Engineer: The target is a gamma-glutamylcyclotransferase from Xylariales, or possibly one domain of it: MAPKGVDEQGRLYFAYGSNLSTTQMRHRCPRSTPVGLAHLADWTWIINKRGYANIVPNNHDRPSQTPAIDGKGNGAGAGSGHGPPWGVYGLVYQLHPDDESKLDRYEGVGFAYERQILEVAWVTTDALPEAEPKQPSHGKGTTRPKSEKINALTYVDSARVTPSTPKDEYIGRMNVGIEEAKLPAAYVNDVIRPYIPAPGI

The starting binder is a nanobody: EVQLLESGGGLVQPGGSLRLSCAASGRISDLLKLAWFRQAPGKERELVSEIVNGVMIYYADSVKGRFTISRDNSKNTLYLQMNSLKPEDTAVYYCNALNVKGGRLASYWGQGTLVTVSS

Computed backbone of the complex, before any changes:
């Protein structure tokens, strides 16, 4: 018998930028909590002209391209090849109602980002990072997204969709988020690192 | 639906240790989040520690370095190892799990286990 249940008390929020940092989110939105990793299919992650993370819906004619980046996030668009469709990995938070208006302000709603409701799929895995290479259980613990889906608030810049370079101050915040959210390493290497240099050694 | 049952509470002297267990009726690897909360007499329930997506671990500042959260998926059990216990740790400790059901979050709670730290 549970002492209380918490169902649909607040909006779910999908973070794909520096709010991947639970440390930063705890400061910005102290009553809001992380819930789990999720995957947004048919979108592409970039750094936009403002120098911050953005996501852009894929064109159905060119769905799965990693932007070609010169000078760490100085890309002018996708290369000629087709890679595997990565989509966007992110962290879902349950927002307390008191925090939702604060988050809108942090996201500059009305001039920087706009609110959208997007459908994401939970990344439900029981695989641990220490899984040994020789164990057959690796096949059972795949990290593929589960079919279970949820609608989540997402902040998207529909006006500035061209790949660009990150602001210097954003690089550090993004790297903390990558580490704290435990994003899949291959995703980070193929999608984020073309824009966001690793923190050195 | 997930049922949660805590055990391992008891009376212990300051500086002592206890290990709490929370047995789940279903597969904990399917759950989004597992957590320990506590509630001292006359106080609000507070988060002690949580595991999000099986890999993201958080500890409240008051317990960092003394408490360790862990889980065993094969036994469907969540643990809280509590070391260097202080009188301030006296509380009922609750196991909590979060899941998705029909596109909605569902939260499950155990009935609690009492931990008393006193000389």
């Amino acid at each position: 018998m549970a002492p209380k249940g918490v169902d649909e008390q607040g909006r779910l929020y999908f973070a794909y930028g520096s709010n991947l940092s639970t440390t930063q989110m705890r400061h910005r939105c102290p009553r809001s909590t992380p819930v789990g990793l999720a995957h947004l299919a048919d979108w592409t992650w970039i750094i936009n002209k403002r120098g911050y993370a953005n996501i852009v819906p894929n064109n159905h004619d060119r769905p799965s391209q990693t932007p070609a980046i010169d000078g760490k996030g100085n890309g002018a668009g996708a290369g000629s090849g087709h890679g595997p469709p990565w989509g966007v990995y992110g962290l879902v938070y349950q927002l307390h109602p008191d925090d939702e208006s604060k988050l809108d302000r942090y996201e500059g709603v009305g001039f920087a980002y706009e609110r959208q409701i997007l459908e994401v799929a939970w990344v439900t895995t029981d695989a641990l990072p220490e899984a040994e290479p020789k164990q057959p259980s690796h096949g059972k613990g795949t990290t593929r997204p589960k079919s279970e889906k949820i609608n989540a608030l997402t902040y998207v810049d529909s006006a500035r969709v061209t790949p660009s370079t990150p602001k210097d101050e954003y690089i550090g915040r993004m790297n903390v988020g990558i580490e704290e959210a435990k994003l899949p390493a291959a995703y980070v290497n193929d999608v984020i690192r073309p824009y966001i240099p690793a923190p050195g050694i | 639906e997930v049922q949660l049952l805590e055990s391992g509470g008891g009376l212990v002297q300051p500086g002592g240790s206890l290990r709490l267990s929370c047995a789940a009726s279903g597969r904990i690897s399917d759950l989004l989040k597992l957590a320990w909360f506590r509630q001292a007499p006359g106080k609000e329930r507070e988060l002690v520690s949580e595991i999000v997506n099986g890999v993201m671990i958080y500890y409240a500042d008051s317990v960092k370095g003394r408490f360790t959260i862990s889980r065993d998926n094969s036994k469907n059990t969540l643990y809280l190892q509590m070391n260097s216990l202080k009188p301030e740790d006296t509380a009922v400790y609750y196991c909590n799990a979060l899941n998705v059901k029909g596109g909605r979050l569902a939260s499950y709670w155990g009935q609690g286990t009492l931990v008393t730290v006193s000389s």

Where does it sit?

Analyst: Numbering each chain sequentially, without an antibody scheme, it covers target strands carrying Val35, Leu37 and Trp122, and reaches Arg26 on a helix and the N-terminal loop. Every structure and outcome here is computed, with no binding measured.

Engineer: How does Leu32 to Arg, in CDR1, alter recognition of the target?

Analyst: Predicted recognition worsens. Leucine lies against target Val35 and Trp122, while arginine keeps only Trp122. Binder Glu50 gains a salt bridge to target Arg26, but that apparently cannot offset putting a charge on a nonpolar patch.

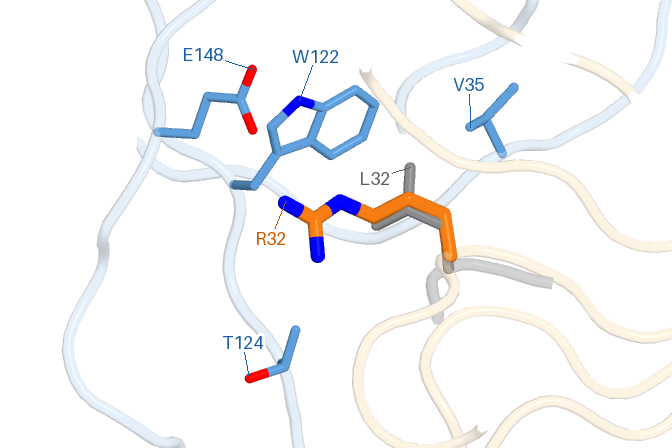
Leu32 to Arg near target Val35 and Trp122, with the old side chain gray, the new one orange and target residues blue. Here and below, any dashes link polar atoms that lie close in one sampled model; the description keeps to bonds found in a majority of the models.

Engineer: Assume Leu98 to Ile and Gly103 to Asn, both in CDR3. Is binding predicted to drop?

Analyst: No, it's predicted to rise, and this variant becomes the current lead. Residue 98 moves from target Val35 to Val6, still a hydrophobic partner. Asn103 only grazes target Ile150, much as glycine did. The contacts don't explain the gain, and neither substitution can claim it alone.

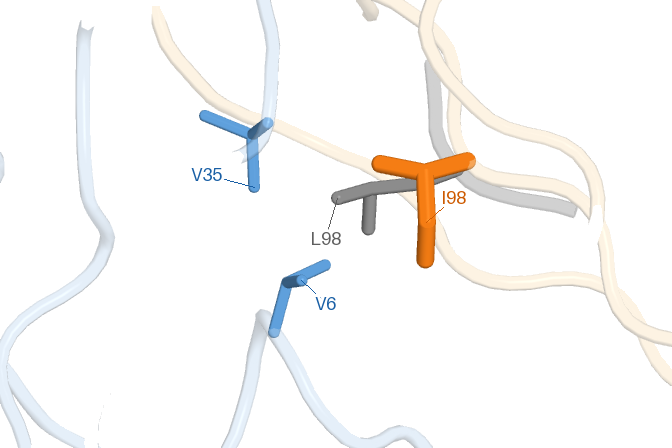
Leu98 to Ile with target Val6 and Val35.

Engineer: On this new background, would I regret ordering Leu32 to Arg?

Analyst: Probably; predicted binding gets worse. Arginine again keeps target Trp122 and loses Val35. It adds a hydrogen bond to the target's Val123 backbone, and binder Asn53 reaches target Gly36, yet leucine's nonpolar fit seems worth more.

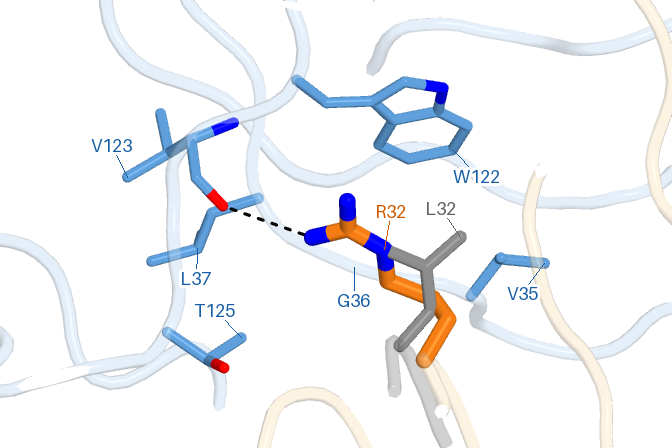
Leu32 to Arg with target Val35, Trp122 and Val123.

Engineer: Is Met56 to Trp with Tyr58 to Ile, in CDR2, predicted to bind more weakly than the current lead, or more strongly?

Analyst: Much more weakly, by the prediction, with no reliable placement. Met56 fits against target Leu91, Ala181 and Lys182, and Tyr58 against Arg26. Rigid tryptophan may not fit where methionine bends, and isoleucine offers the arginine no ring; either could be responsible.

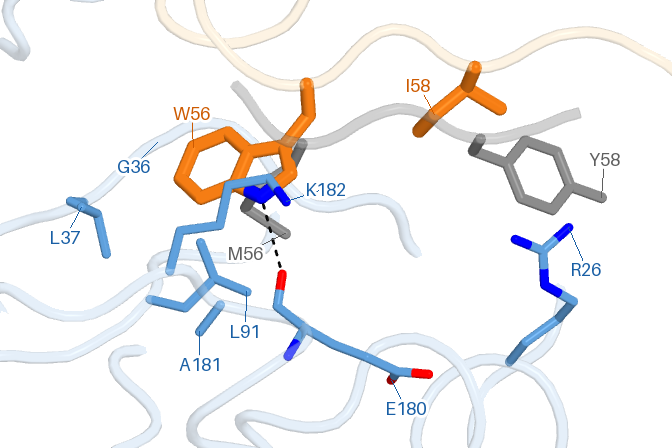
Met56 to Trp and Tyr58 to Ile with target Arg26, Leu91, Ala181 and Lys182.

Engineer: Does Val55 to Trp with Tyr58 to Ser weaken or strengthen the modelled grip?

Analyst: It weakens it greatly in the prediction, leaving the binder's position uncertain. In the current lead, Val55 rests on target Lys182 and Tyr58 on Arg26. Added bulk at the first or the missing ring at the second could explain it.

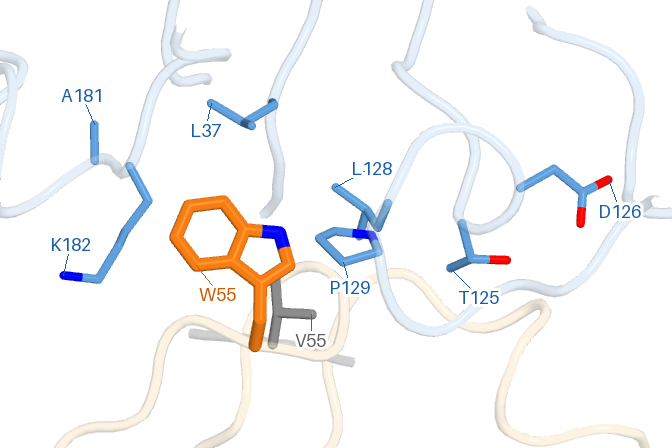
Val55 to Trp with target Leu37, Thr125 and Lys182.

Engineer: What does Ser107 to Asn, in CDR3, do to recognition?

Analyst: Predicted recognition is about the same, so the current lead stays. Serine skims target Gly5 and Val6; asparagine skims Lys4 through Asp7, while binder Met56 loses target Lys182. This edge seems to accept either neutral polar residue.

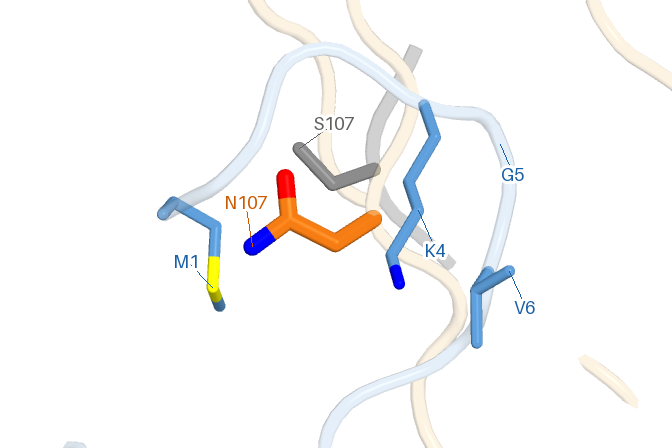
Ser107 to Asn with target Lys4, Gly5 and Val6.

Engineer: Suppose Val55 and Tyr58 both go to Pro. Is binding predicted to drop?

Analyst: Yes, steeply, and no dependable complex emerges. The side chains that met target Lys182 and Arg26 are both replaced. Proline also restricts the backbone and lacks an amide hydrogen, so CDR2 itself may be distorted.

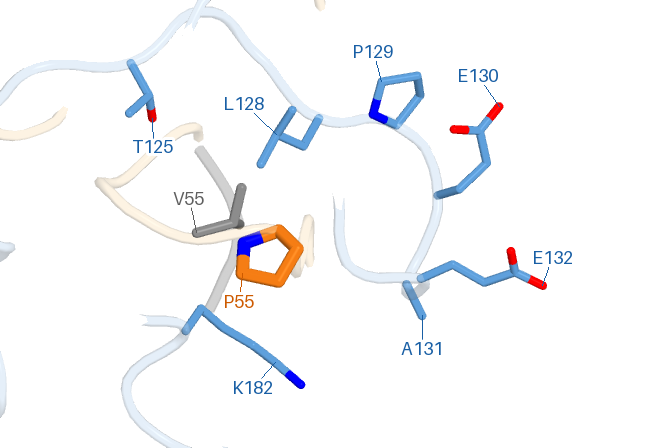
Val55 to Pro with target Thr125 and Lys182.

Engineer: Would I regret Gly54 to Asp, in CDR2, with Asn103 to Ser?

Analyst: Probably; binding is predicted to worsen, and the binder repositions. Gly54 brushes target Ala127, whereas aspartate brushes Thr125. Ser103 stays peripheral, near target Lys149 and Ile150. Such faint contacts explain little, though the loop may need glycine's flexibility.

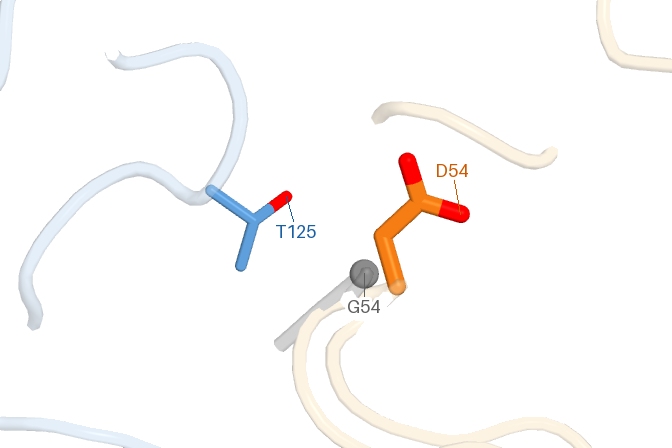
Gly54 to Asp beside target Thr125.

Engineer: For Val55 to Pro with Leu105 to Phe, in CDR3, is the predicted binding weaker or stronger?

Analyst: Far weaker, by the prediction. Proline hardly reaches target Lys182. Leu105 contacts target Val35 and Trp122; phenylalanine keeps Val35 but trades Trp122 for Leu12 and Gln94. The binder moves, and although its Asn103 bonds to the target's Asn151 backbone, its Asn53 and Val100 lose target Leu37 and Glu148. Either substitution could drive this.

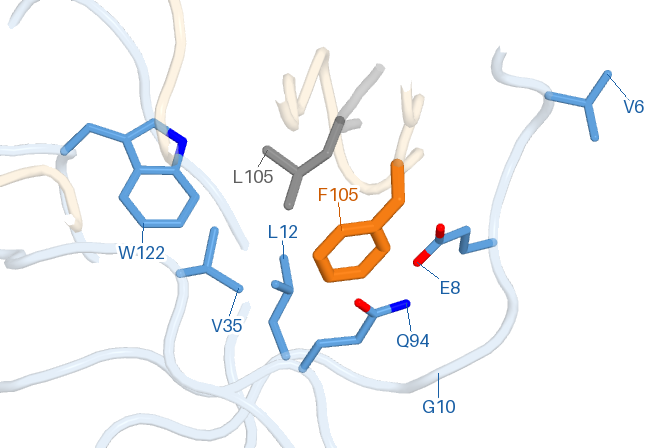
Leu105 to Phe with target Leu12, Val35, Gln94 and Trp122.

Engineer: Is reverting Ile98 to Leu, along with Ala106 to Gly, expected to weaken or strengthen the grip?

Analyst: Neither; the modelled grip is essentially unchanged, and the current lead stands. Residue 98 returns from target Val6 to Val35, and glycine gives up alanine's faint touch on target Asp7. Both isomers seem acceptable at 98.

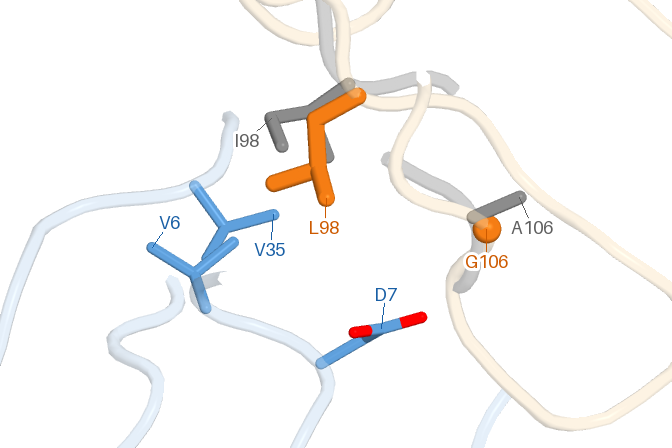
Ile98 to Leu and Ala106 to Gly with target Val6, Asp7 and Val35.

Engineer: How do Ile98 to Phe and Leu105 to Asn alter recognition?

Analyst: Predicted recognition worsens sharply. Phe98 leaves target Val6 for Val35 and Gln94. Asn105 abandons target Val35 and Trp122 to hydrogen-bond with the Gln9 and Gly10 backbone. The binder settles differently: its Val100 swaps target Glu148 for Leu12, and its Asn103 engages target Ile150 and Asn151. Lost hydrophobic cover is a plausible cause, but so is the bulkier ring.

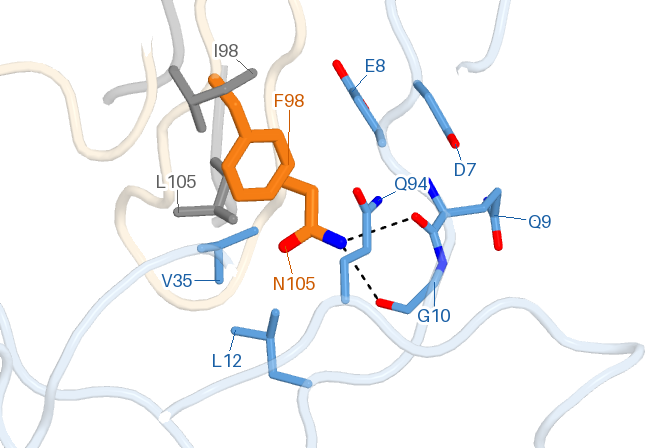
Leu105 to Asn and Ile98 to Phe with target Gln9, Gly10, Val35 and Gln94.

Engineer: Assume Glu50 to Ile, in CDR2. Is binding predicted to drop?

Analyst: Yes, by a lot. Glutamate forms a salt bridge with target Arg26, while isoleucine leans on Pro34 instead. The binder slides, gaining contacts at target Gly36 and Val123 as its Asn53 loses Leu37 and its Leu105 loses Val35. The charge pair probably helps hold the orientation.

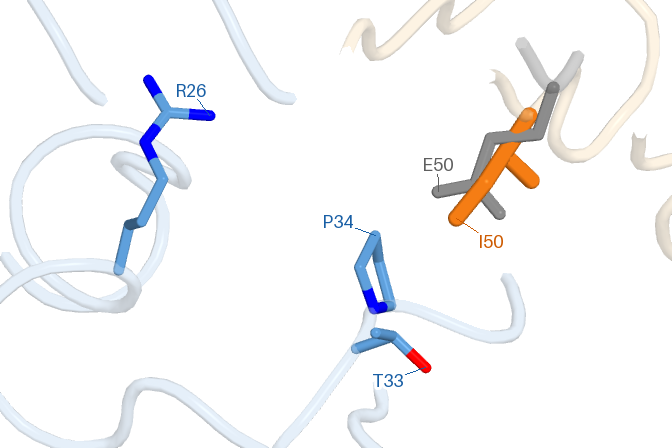
Glu50 to Ile with target Arg26 and Pro34.

Engineer: Is Leu105 to Val something I'd regret ordering?

Analyst: No, it improves predicted binding and becomes the current lead. Valine keeps target Trp122 and exchanges Val35 for Leu12, though binder Val52 loses target Pro34. A shorter side chain that is still nonpolar may simply seat better here.

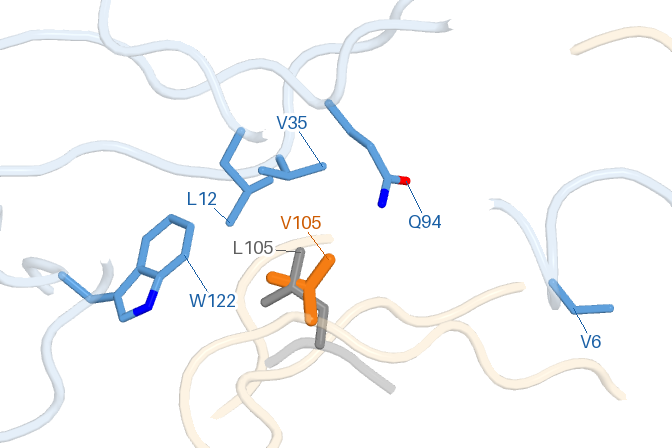
Leu105 to Val with target Leu12, Val35 and Trp122.

Engineer: Is Val105 to Thr predicted to bind more weakly than that, or more strongly?

Analyst: It is expected to bind much more weakly. Threonine keeps target Leu12 but loses Trp122, hydrogen-bonding to Gln94 and, through its backbone, to Gly10. The binder is displaced, breaking its Glu50 bridge to target Arg26 and its Asn53 bond to target Thr125. Threonine has nearly valine's shape, so polarity is the likely problem.

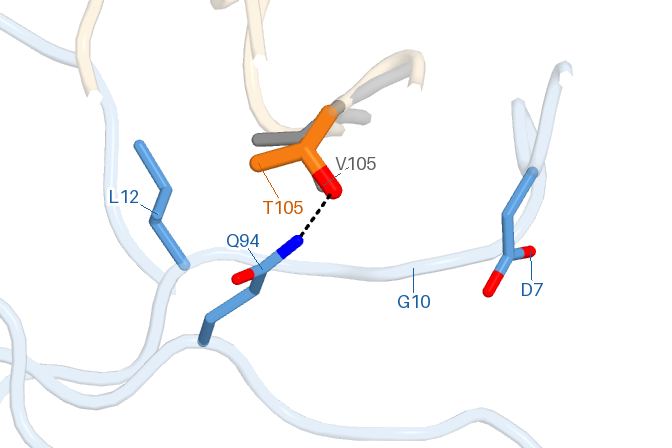
Val105 to Thr with target Gly10, Leu12 and Gln94, the old binder laid onto the new pose.

Engineer: Does Ser107 to Asp weaken or strengthen the computed grip?

Analyst: It's predicted to weaken it. Serine now rests against target Val6, whereas aspartate finds no lasting partner. The binder shifts, gaining side-chain contacts with target Pro34 and Gln94 but losing Glu148 and hydrogen bonds to Pro34 and Thr125. Since asparagine is tolerated on the earlier lead, I suspect the charge, perhaps repelled by target Asp7 and Glu8.

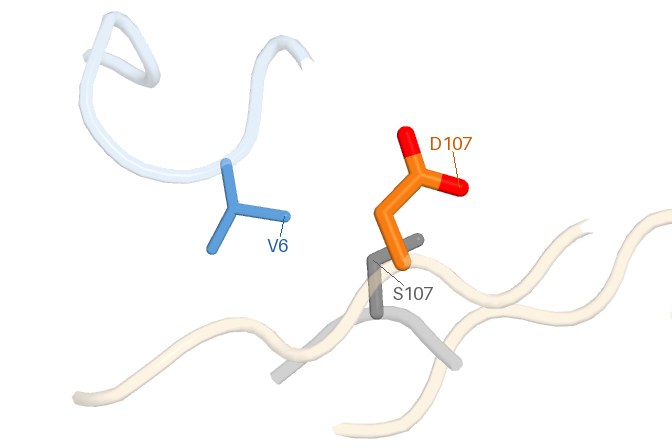
Ser107 to Asp beside target Val6.

Engineer: How does Ile98 to Met alter recognition?

Analyst: Predicted recognition hardly changes, so isoleucine stays. In the current lead it contacts target Val35, and methionine does likewise. Binder Leu32 and Val105 also pick up Val35, and binder Val52 regains target Pro34, but more contacts need not mean a better fit.

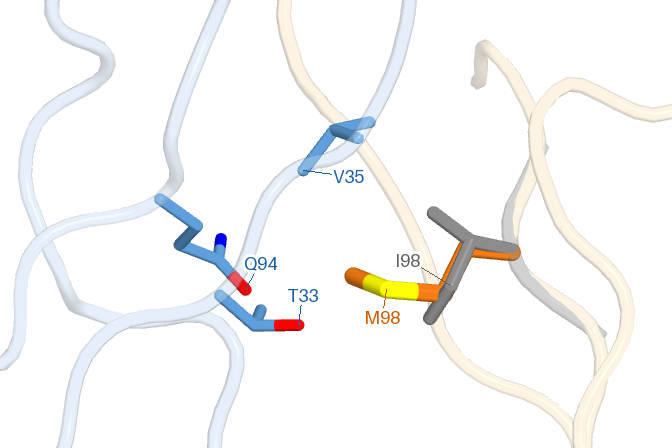
Ile98 to Met with target Thr33, Val35 and Gln94.

Engineer: With Leu32 and Val55 both changed to Tyr, is binding predicted to drop?

Analyst: Yes, heavily, and the binder can't be placed with confidence. Leu32 sits against target Trp122, and Val55 against Thr125 and Lys182. Either spot may lack room for an aromatic ring.

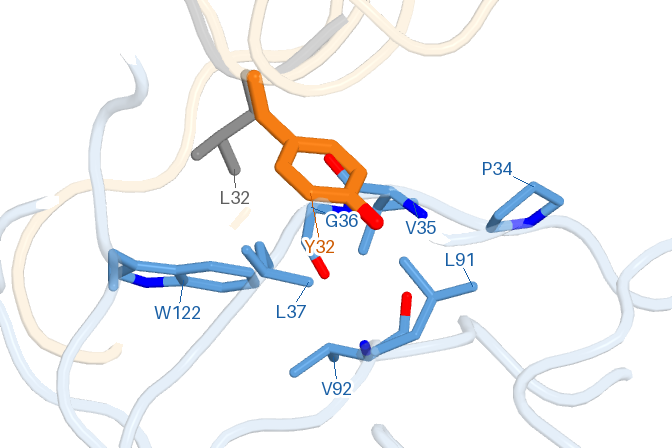
Leu32 to Tyr with target Val35 and Trp122, the variant laid onto the earlier design's pose.

Engineer: Would I regret Asn53 to Leu, in CDR2, with Val105 to Ser?

Analyst: Very probably; predicted binding is far worse, with no trustworthy arrangement. Asn53 lies against target Leu37 and hydrogen-bonds to Thr125's backbone and side chain, which leucine's side chain cannot do. Serine removes valine's nonpolar surface from target Leu12 and Trp122. Both losses could matter.

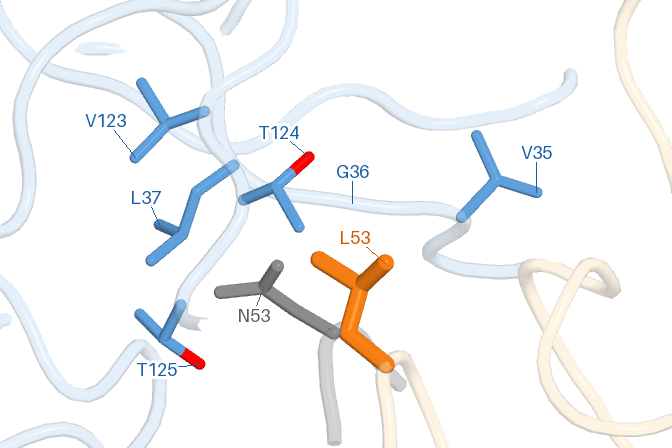
Asn53 to Leu with target Leu37 and Thr125.

Engineer: Which design is best overall?

Analyst: The one carrying Leu98 to Ile, Gly103 to Asn and Leu105 to Val. It is predicted to bind far better than the start, with a confidently modelled interface. Its sequence is: EVQLLESGGGLVQPGGSLRLSCAASGRISDLLKLAWFRQAPGKERELVSEIVNGVMIYYADSVKGRFTISRDNSKNTLYLQMNSLKPEDTAVYYCNAINVKGNRVASYWGQGTLVTVSS

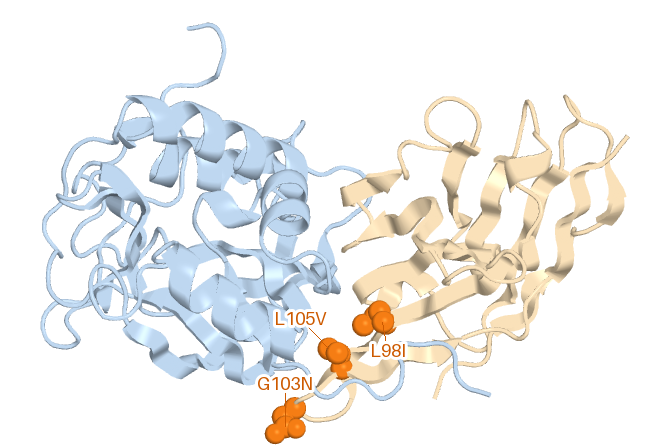
The final complex, with the target pale blue, the binder pale orange and side chains differing from the start as orange spheres.

Engineer: So what does this target want from a binder?

Analyst: The predictions favor modest aliphatic side chains over target Leu12, Val35 and Trp122: leucine at binder position 32, valine at 105, and isoleucine, leucine or methionine at 98. They also favor binder Glu50 pairing with target Arg26.

The best model keeps binder Lys33 bonded to target Thr33 and Pro34, Asn53 bonded to target Thr125, and Val55, Met56 and Tyr58 along target Lys182, Leu91 and Arg26. Those positions are never changed alone, so their individual worth is less certain.

The predictions argue against arginine at 32, a polar residue at 105, aspartate at 107 and removing the acid at 50. Paired substitutions that put proline or large rings into CDR2 also fare badly. New hydrogen bonds do not appear to repay lost nonpolar contact at the center of this site.